# Fitting a Nanobody to the Toxin RelE

A phenylalanine sits at the heart of this site on the bacterial addiction module toxin RelE, where an acidic strand meets helices bearing hydrophobic and charged side chains. The structures here are modelled, so every effect on binding is a prediction rather than a measurement.

Target sequence: MYEIEFTPDSIKDLRWFTKRDRKQIMAALESRLSHEPTVETRNRKRLRPNRLAEWELRWGGFRIFFDVKEEDRLINIIAVGYKEGSRLFIRGKEYEL

Starting nanobody: QWQLVESGGGLVQAGGSLRLSCTASGFTVSDYLVAWYRQTAGNEREWVAFITKKGYKSYAKSVKGRFTISRDNAKNTVYLQMNSLKPEDTAVYYCATSEDLPPLGDSYDYWGQGTPVTVSS

Structure prediction before any mutation:
């Protein structure tokens, strides 16, 4: 079982979502990341090297970016964004990986 | 009624450790997000760490790697283990509760009285 931590920046990201959306995001973390965070699935993939994060979890229009520290069994939530078509937004700004 | 009581503060030399406790009465602490804040004289309270209802944690950059937040549901208590203390950690430490993860515009509902921590050089 992995522990989940949020970076301060990811907390700022979450404040751009409604209370309902934040509940959905939290449910996705619990159901998808708490047990096998580094098993690739249709909705969870390892990203190519970039400046943001190692992993992406997809949940509807939400995108959750995270790193995993295996020696500590720790998941570090780096950023939370939303997709509109092919465009990713974090805190209202379009983001490119 | 609903109360939070901090304890465990004191005087410690730099490099030392303290464990702060935040004990809830009148409600179940694990139903809420619990945060630690600290305040020095003349300044606003500075966020330190939180633990959510589900046990998810977050730390301020200034304390990451040195402080650890945890919860003991049997004792209805949240802890802040402070290691490798520095003089700049000197402050009055407060715990506070909120709904799970703070939404836009929300504030903390309940605050404790504070426990002073002094780190001498």
């Amino acid at each position: 079982m992995y522990e989940i931590e949020f970076t301060p920046d990811s907390i700022k990201d979450l404040r751009w979502f409604t209370k309902r959306d934040r509940k959905q995001i939290m449910a996705a973390l619990e159901s998808r990341l708490s047990h096998e965070p580094t098993v690739e699935t249709r909705n969870r993939k390892r990203l190519r090297p970039n400046r943001l994060a190692e992993w992406e979890l997809r949940w509807g229009g939400f995108r959750i970016f995270f790193d995993v520290k295996e020696e500590d069994r720790l998941i570090n939530i780096i950023a939370v964004g939303y997709k509109e078509g092919s465009r990713l937004f974090i805190r209202g700004k379009e983001y490119e990986l | 009624q609903w109360q939070l009581v901090e304890s465990g503060g004191g005087l410690v030399q730099a490099g030392g450790s303290l464990r702060l406790s935040c004990t809830a009465s009148g409600f179940t602490v694990s139903d809420y997000l619990v945060a630690w804040y600290r305040q020095t004289a003349g300044n606003e309270r500075e966020w330190v760490a939180f633990i959510t209802k589900k046990g998810y944690k977050s730390y301020a950059k200034s304390v990451k790697g040195r402080f650890t937040i945890s919860r003991d549901n049997a004792k209805n208590t949240v802890y802040l283990q402070m290691n490798s203390l520095k003089p700049e950690d000197t402050a009055v430490y407060y715990c506070a509760t909120s709904e799970d993860l703070p939404p836009l515009g929300d504030s903390y509902d309940y605050w404790g009285q504070g426990t002073p921590v002094t780190v001498s050089s």

Numbering is sequential along each chain, not by antibody convention. The binder's CDR2 loop runs along the target strand from Glu3 to that phenylalanine, Phe6, while its CDR3 loop reaches target Arg15 and Lys19. Each variant is built on the current lead, and its changes carry forward only if predicted binding improves.

## K57Q and D106E

Problem: Binder Lys57 forms a salt bridge with target Glu3 and backbone hydrogen bonds with Ile4 and Phe6. Binder Asp106 pairs with target Lys19. What is the predicted effect of K57Q with D106E?

Solution: Negative, and strongly so. No reliable binding arrangement emerges. Losing the lysine's charge may matter, but neither change is isolated.

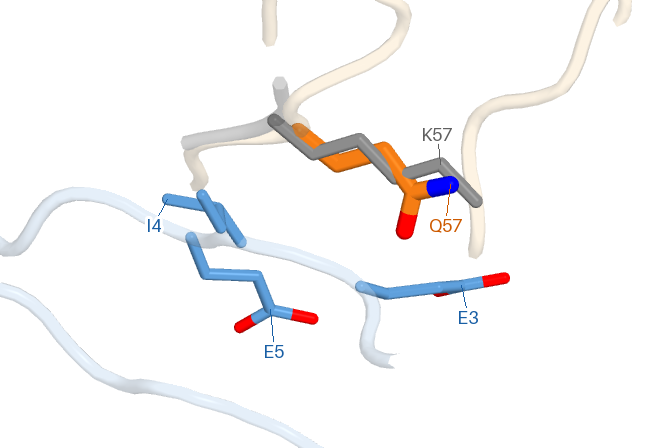
K57Q laid onto the earlier pose, with the old side chain gray, the new one orange, and target Glu3, Ile4 and Glu5 blue. Throughout, dashed lines are the polar contacts of just the one model drawn; the text follows the consensus of the predictions, so the two can differ.

## F50L and Y59N

Problem: Binder Phe50 rests on target Ile11, and binder Tyr59 on target Glu5. Rate F50L with Y59N: helps, hurts, or neutral?

Solution: Hurts, by prediction. Leu50 still meets target Ile11, but Asn59 only grazes the target. Despite new CDR3 contacts, binder Lys57 loses its bonds to target Glu3 and Ile4, suggesting a loosened strand pairing.

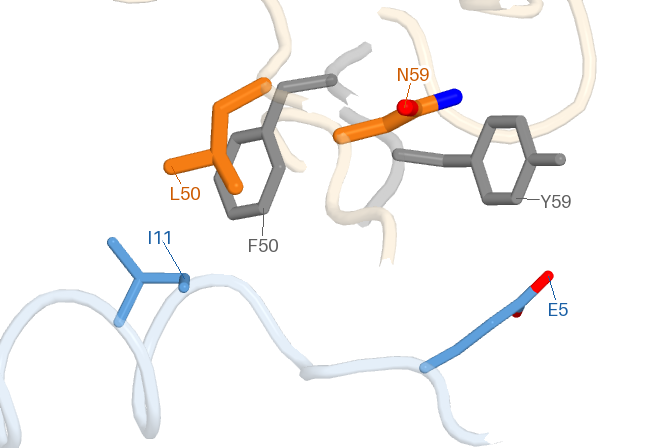
Y59N and F50L beside target Glu5 and Ile11.

## Y59F and L101H

Problem: Binder Tyr59 lies against target Glu5, while binder Leu101 brushes target Arg22. Is the Y59F, L101H variant predicted to bind worse than the current lead?

Solution: Yes, far worse, with no dependable placement. The missing hydroxyl or the more polar histidine could be responsible.

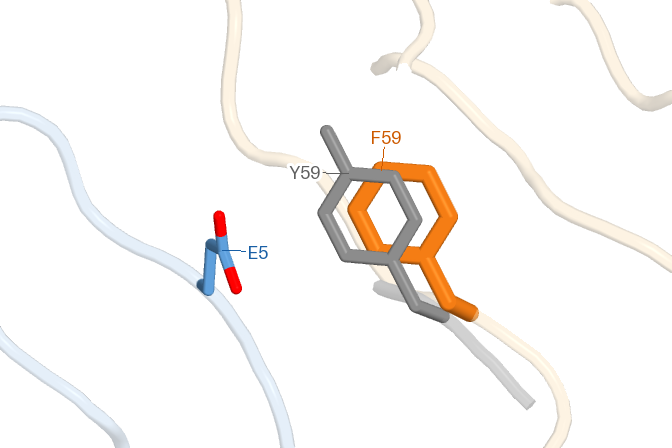
Y59F beside target Glu5.

## S58T and L101V

Problem: Binder Ser58 nestles against target Phe6 and hydrogen-bonds to its backbone; binder Leu101 skims target Arg22. Would S58T with L101V strengthen the grip?

Solution: No, the modelled grip weakens greatly, and the complex becomes uncertain. Threonine keeps a hydroxyl, but its extra methyl may crowd the strand. The valine could also contribute.

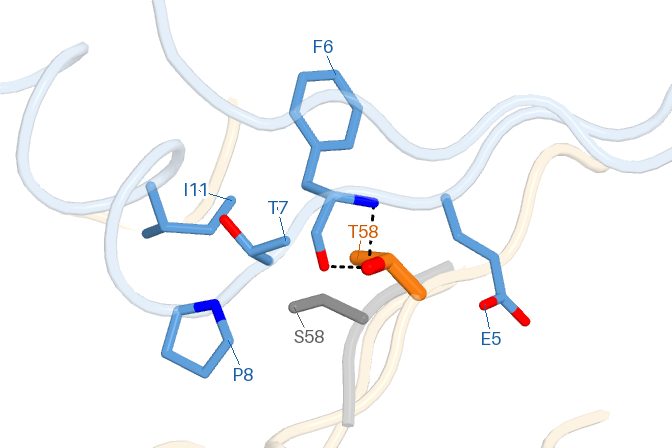
S58T near target Phe6, Pro8 and Ile11.

## K57I and P103L

Problem: Binder Lys57 bonds with target Glu3, Ile4 and Phe6, while binder Pro103 has no consistent partner. Would one anticipate poorer binding from K57I with P103L?

Solution: Yes, much weaker binding is expected, and no clear docking appears. Isoleucine generally suits strands but cannot form a salt bridge, and replacing proline may loosen CDR3.

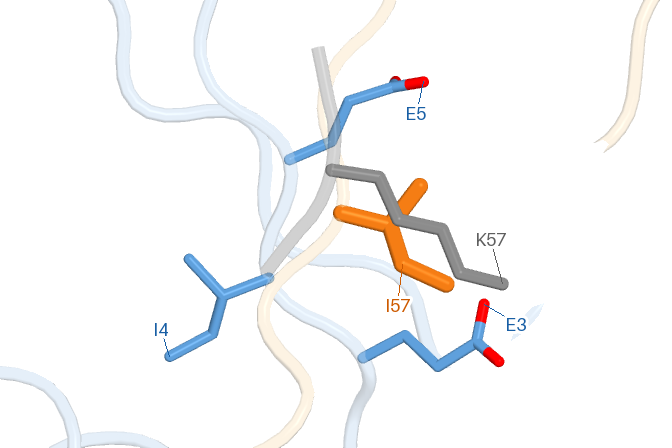
K57I beside target Glu3, Ile4 and Glu5.

## F50R and Y56T

Problem: Binder Phe50 covers target Ile11. Binder Tyr56 sits among target Ile4, Phe6, Met26 and Leu29, hydrogen-bonding to the backbone of Glu30. What verdict describes the effect of F50R with Y56T?

Solution: Negative. The predicted loss is large, with no trustworthy pose. Both changes take aromatic rings away from hydrophobic surfaces, so either could be costly.

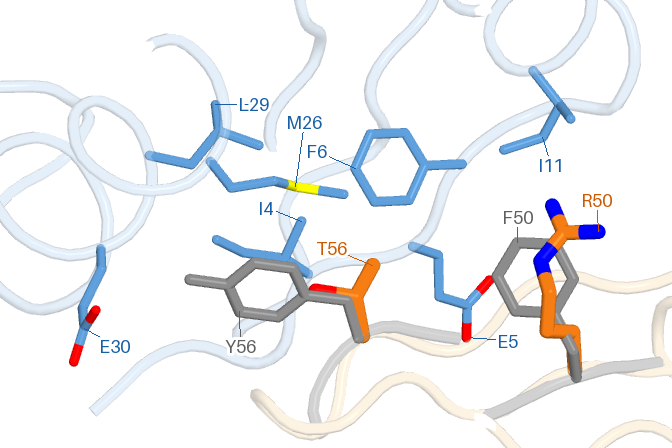
Y56T and F50R laid onto the earlier pose, near target Ile4, Phe6, Ile11 and Met26.

## S58N

Problem: Binder Ser58 hydrogen-bonds to the backbone of target Phe6, and asparagine can also make hydrogen bonds. Does S58N help, hurt, or do neither?

Solution: It hurts predicted binding badly, leaving the binder's position unresolved. The longer amide probably cannot reproduce serine's close fit.

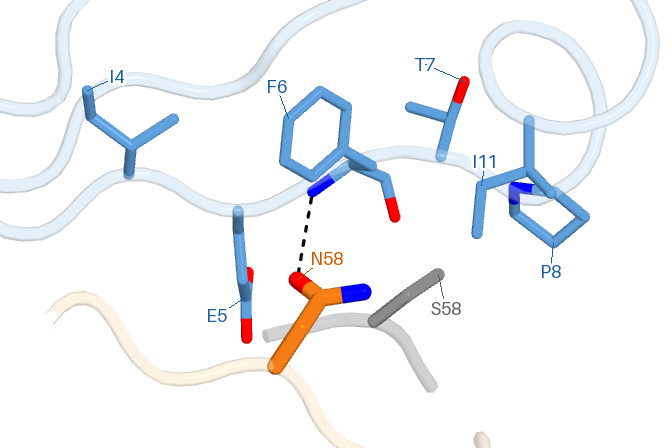
S58N near target Glu5, Phe6 and Thr7.

## S58F

Problem: S58F trades binder Ser58, with its hydrogen bond to target Phe6, for an aromatic ring. Is this variant worse than the current lead?

Solution: Yes, it is computed to be far worse, without a convincing complex. Since polar and hydrophobic replacements both lose, limited room is a likely explanation.

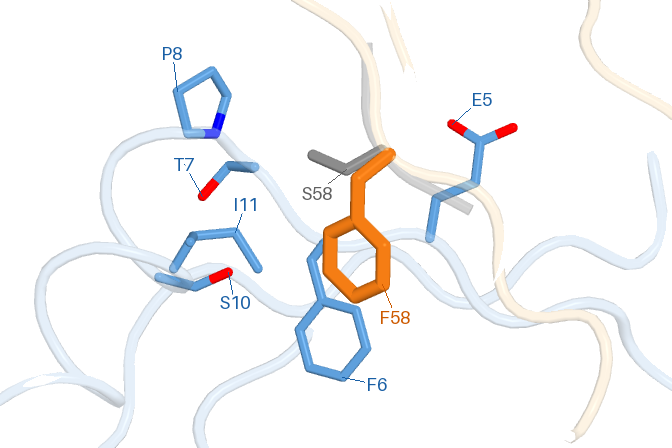
S58F laid onto the earlier pose, near target Phe6, Ser10 and Ile11.

## Y56F

Problem: Binder Tyr56 sets its ring against target Ile4, Phe6, Met26 and Leu29 and bonds to the Glu30 backbone. Would Y56F, which removes its hydroxyl, strengthen the grip?

Solution: Yes, predicted binding strengthens, and this variant becomes the current lead. Phe56 keeps the hydrophobic contacts and rests against target Glu30. Perhaps the hydrogen bond does not repay the cost of burying a polar group. CDR3 also shifts, bringing binder Pro103 onto target Leu14.

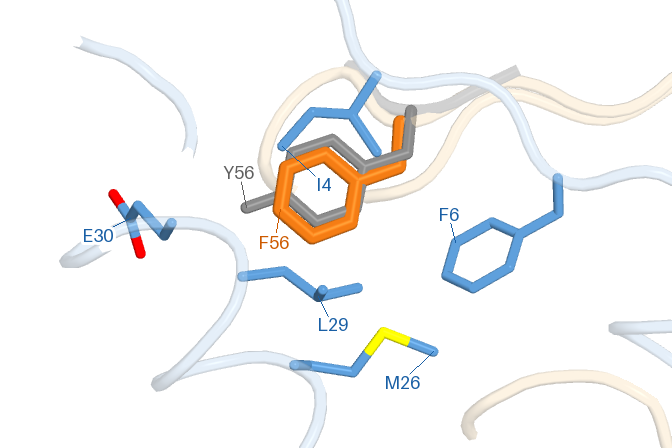
Y56F among target Ile4, Phe6, Met26, Leu29 and Glu30.

## F56L and K57R

Problem: Binder Phe56 occupies that hydrophobic patch, and binder Lys57 holds target Glu3, Ile4 and Phe6. Should we expect F56L with K57R to bind less well?

Solution: Yes, far weaker binding is expected. Leu56 reaches only target Ile4 and Glu30, and Arg57 keeps only the backbone bond to Ile4. Preserving hydrophobicity and charge is apparently insufficient when the shapes change.

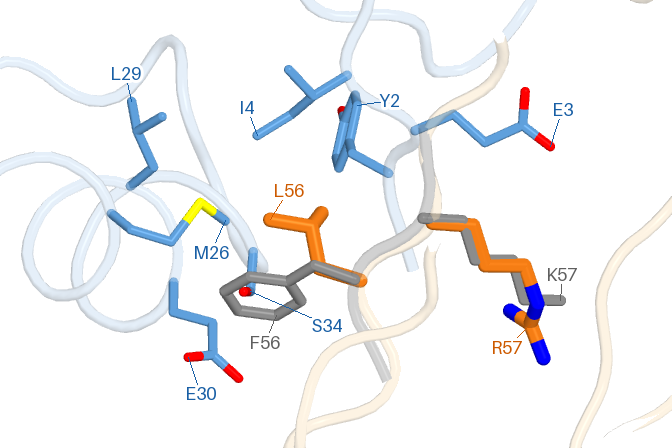
F56L and K57R, with the old binder laid onto the new pose, near target Glu3, Ile4 and Glu30.

## Y59I and P103V

Problem: Binder Tyr59 leans on target Glu5, and binder Pro103 now lies against target Ile11, Leu14, Arg15 and Arg22. How does Y59I with P103V affect predicted binding?

Solution: Negatively. Ile59 hardly reaches the target, and Val103 retains just a glancing contact with Arg22. Poorer packing at either position may explain the decline.

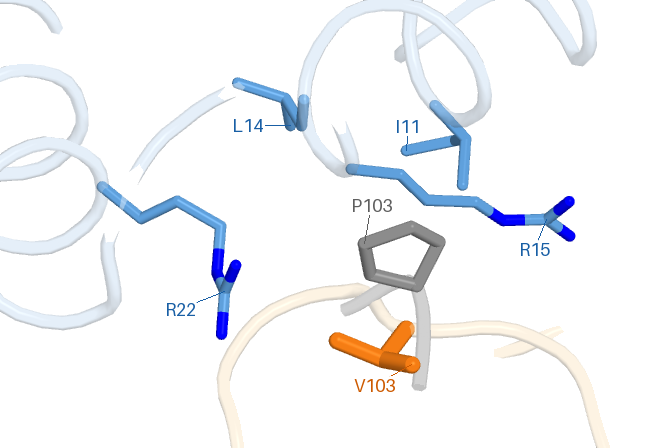
P103V near target Ile11, Leu14, Arg15 and Arg22.

## K57W

Problem: Binder Lys57 offers its charge to target Glu3 and its backbone to Ile4 and Phe6. How would you rate K57W: helpful, harmful, or neutral?

Solution: Very harmful in the model, which finds no settled arrangement. Tryptophan adds bulk and removes the charge. Together with the earlier replacements, this suggests that lysine's slender shape and its salt bridge both matter.

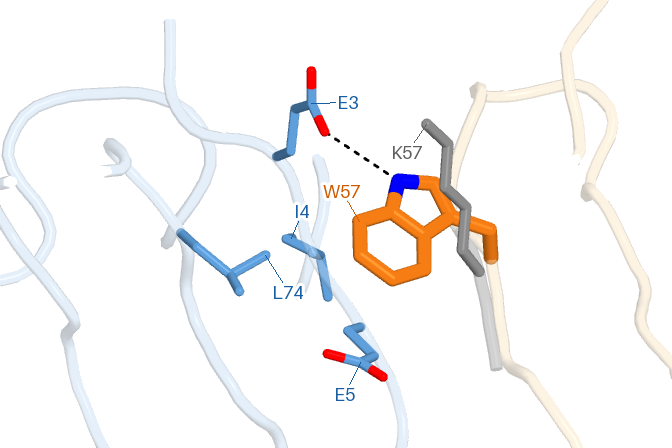
K57W near target Glu3, Ile4, Glu5 and Leu74.

## G55R and S58R

Problem: Binder Gly55 lightly touches target Ile4, and binder Ser58 bonds to target Phe6. Is the G55R, S58R variant a poorer binder than the current lead?

Solution: Yes, it is predicted to be much poorer, and its placement is unclear. Arginine might complement the acidic strand, but crowding at position 58 or the loss of glycine's flexibility probably outweighs that.

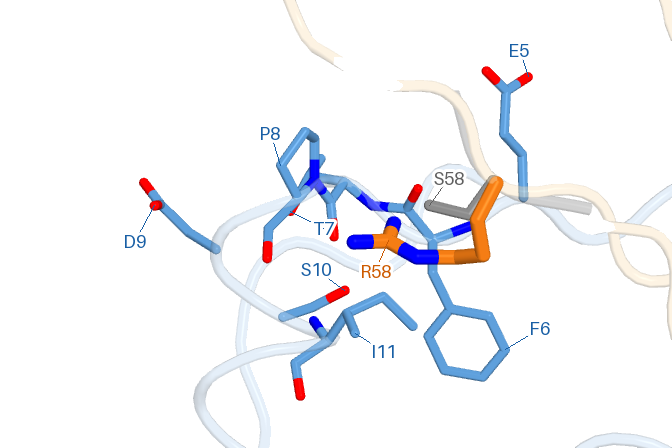
S58R laid onto the earlier pose, near target Glu5, Phe6 and Asp9.

## K54F and L104P

Problem: Binder Lys54 forms a salt bridge with target Glu30, while binder Leu104 now only grazes target Arg15. Would K54F with L104P tighten the hold?

Solution: Yes, the predicted hold tightens, and both changes join the current lead. Phe54 lies against target Met26 and Glu30, plausibly extending the hydrophobic contact beside binder Phe56. Pro104 still only grazes Arg15, but CDR3 contacts rearrange, so either change may deserve credit.

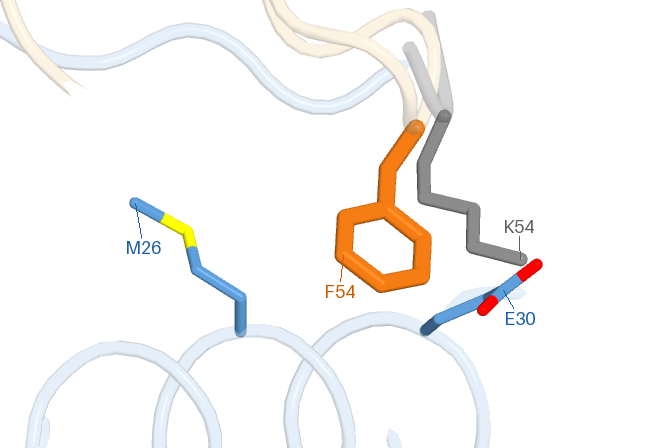
K54F beside target Met26 and Glu30.

## Y59R and P102I

Problem: Binder Tyr59 rests on target Glu5, and the backbone of binder Pro102 hydrogen-bonds to target Arg15. Would one anticipate weaker binding from Y59R with P102I?

Solution: No, better binding is predicted, and this variant becomes the current lead. Arg59 forms a salt bridge with target Glu5, replacing one from binder Lys64. Ile102 settles against target Leu14, Arg15 and Arg22. Charge pairing, added packing or both could supply the gain.

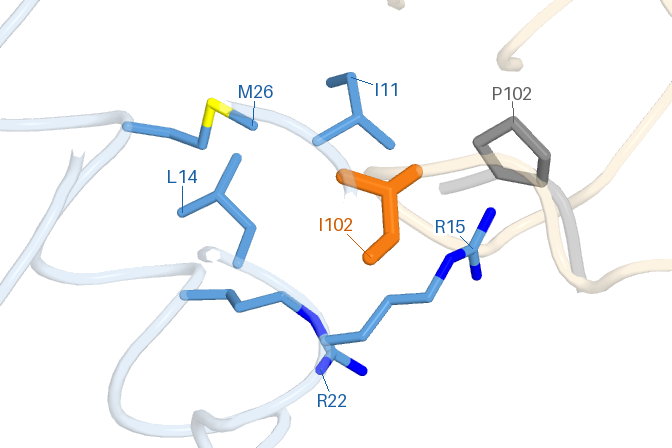
P102I, with the old binder laid onto the new pose, near target Leu14, Arg15 and Arg22.

## F50Y and F54Y

Problem: Binder Phe50 covers target Ile11, and binder Phe54 covers target Met26 and Glu30. What is the predicted effect of F50Y with F54Y?

Solution: Negative. Both rings keep their partners, so the contacts do not explain the loss. Partly shielding a new hydroxyl from water is one possible cost.

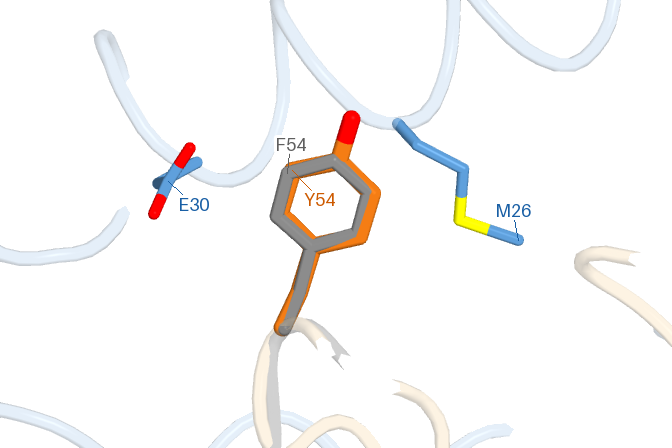
F54Y beside target Met26 and Glu30.

## F56Y and P103L

Problem: Binder Phe56 contacts target Ile4, Phe6, Met26, Leu29 and Glu30, while the backbone of binder Pro103 bonds to target Arg15. Rate F56Y with P103L: helps, hurts, or neutral?

Solution: Hurts, as computed. Tyr56 adds hydrogen bonds to the target backbone at Met26 and Glu30, and Leu103 meets target Leu14, Arg15 and Arg22. However, binder Leu101 loses target Met26, and binder Ile102 loses Leu14. The hydroxyl may again be costly to bury, or the leucine may displace its neighbors.

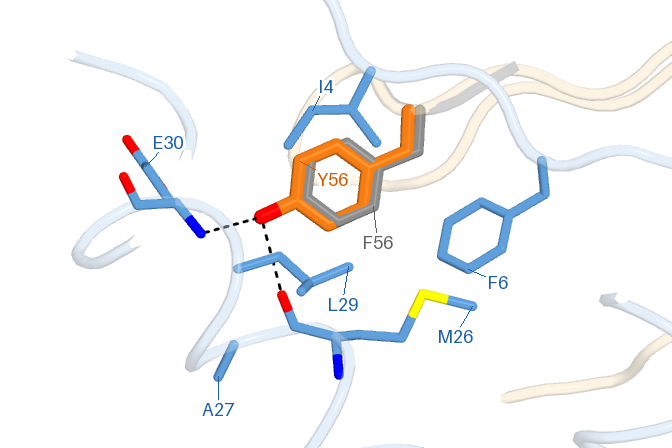
F56Y among target Ile4, Phe6, Met26, Leu29 and Glu30.

## What RelE wants from a binder

The best design carries Y56F, K54F, L104P, Y59R and P102I. It is predicted to bind far better than the starting nanobody, and its interface is modelled with confidence.

Final sequence: QWQLVESGGGLVQAGGSLRLSCTASGFTVSDYLVAWYRQTAGNEREWVAFITKFGFKSRAKSVKGRFTISRDNAKNTVYLQMNSLKPEDTAVYYCATSEDLIPPGDSYDYWGQGTPVTVSS

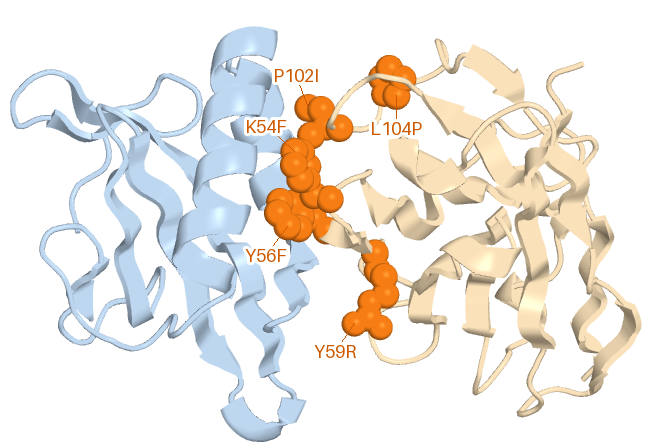
The whole final complex, with the target pale blue, the binder pale orange, and side chains that differ from the start as orange spheres.

Along the target strand, the predictions favor backbone pairing supported by positive charge: binder Lys57 opposite target Glu3, and binder Arg59 opposite Glu5. Between them they favor the small Ser58, bonded to the backbone of target Phe6. Every variant that replaces Lys57 or Ser58 fares far worse.

On the hydrophobic surfaces, they favor phenylalanine at binder positions 50, 54 and 56, covering target Ile11 and the patch around Phe6 and Met26. The evidence is cleanest at 56, where a single change isolates the benefit. Along the helices, the favored CDR3 uses Leu101 and Ile102 for packing, Pro103 for a backbone bond to target Arg15, and Asp100 to pair with target Lys19, although these contributions are not tested separately.

The predictions argue against enlarging binder position 58, replacing the lysine at 57, and shrinking the three phenylalanines or giving them hydroxyls. On this target, a close hydrophobic fit can be worth more in the models than an extra hydrogen bond.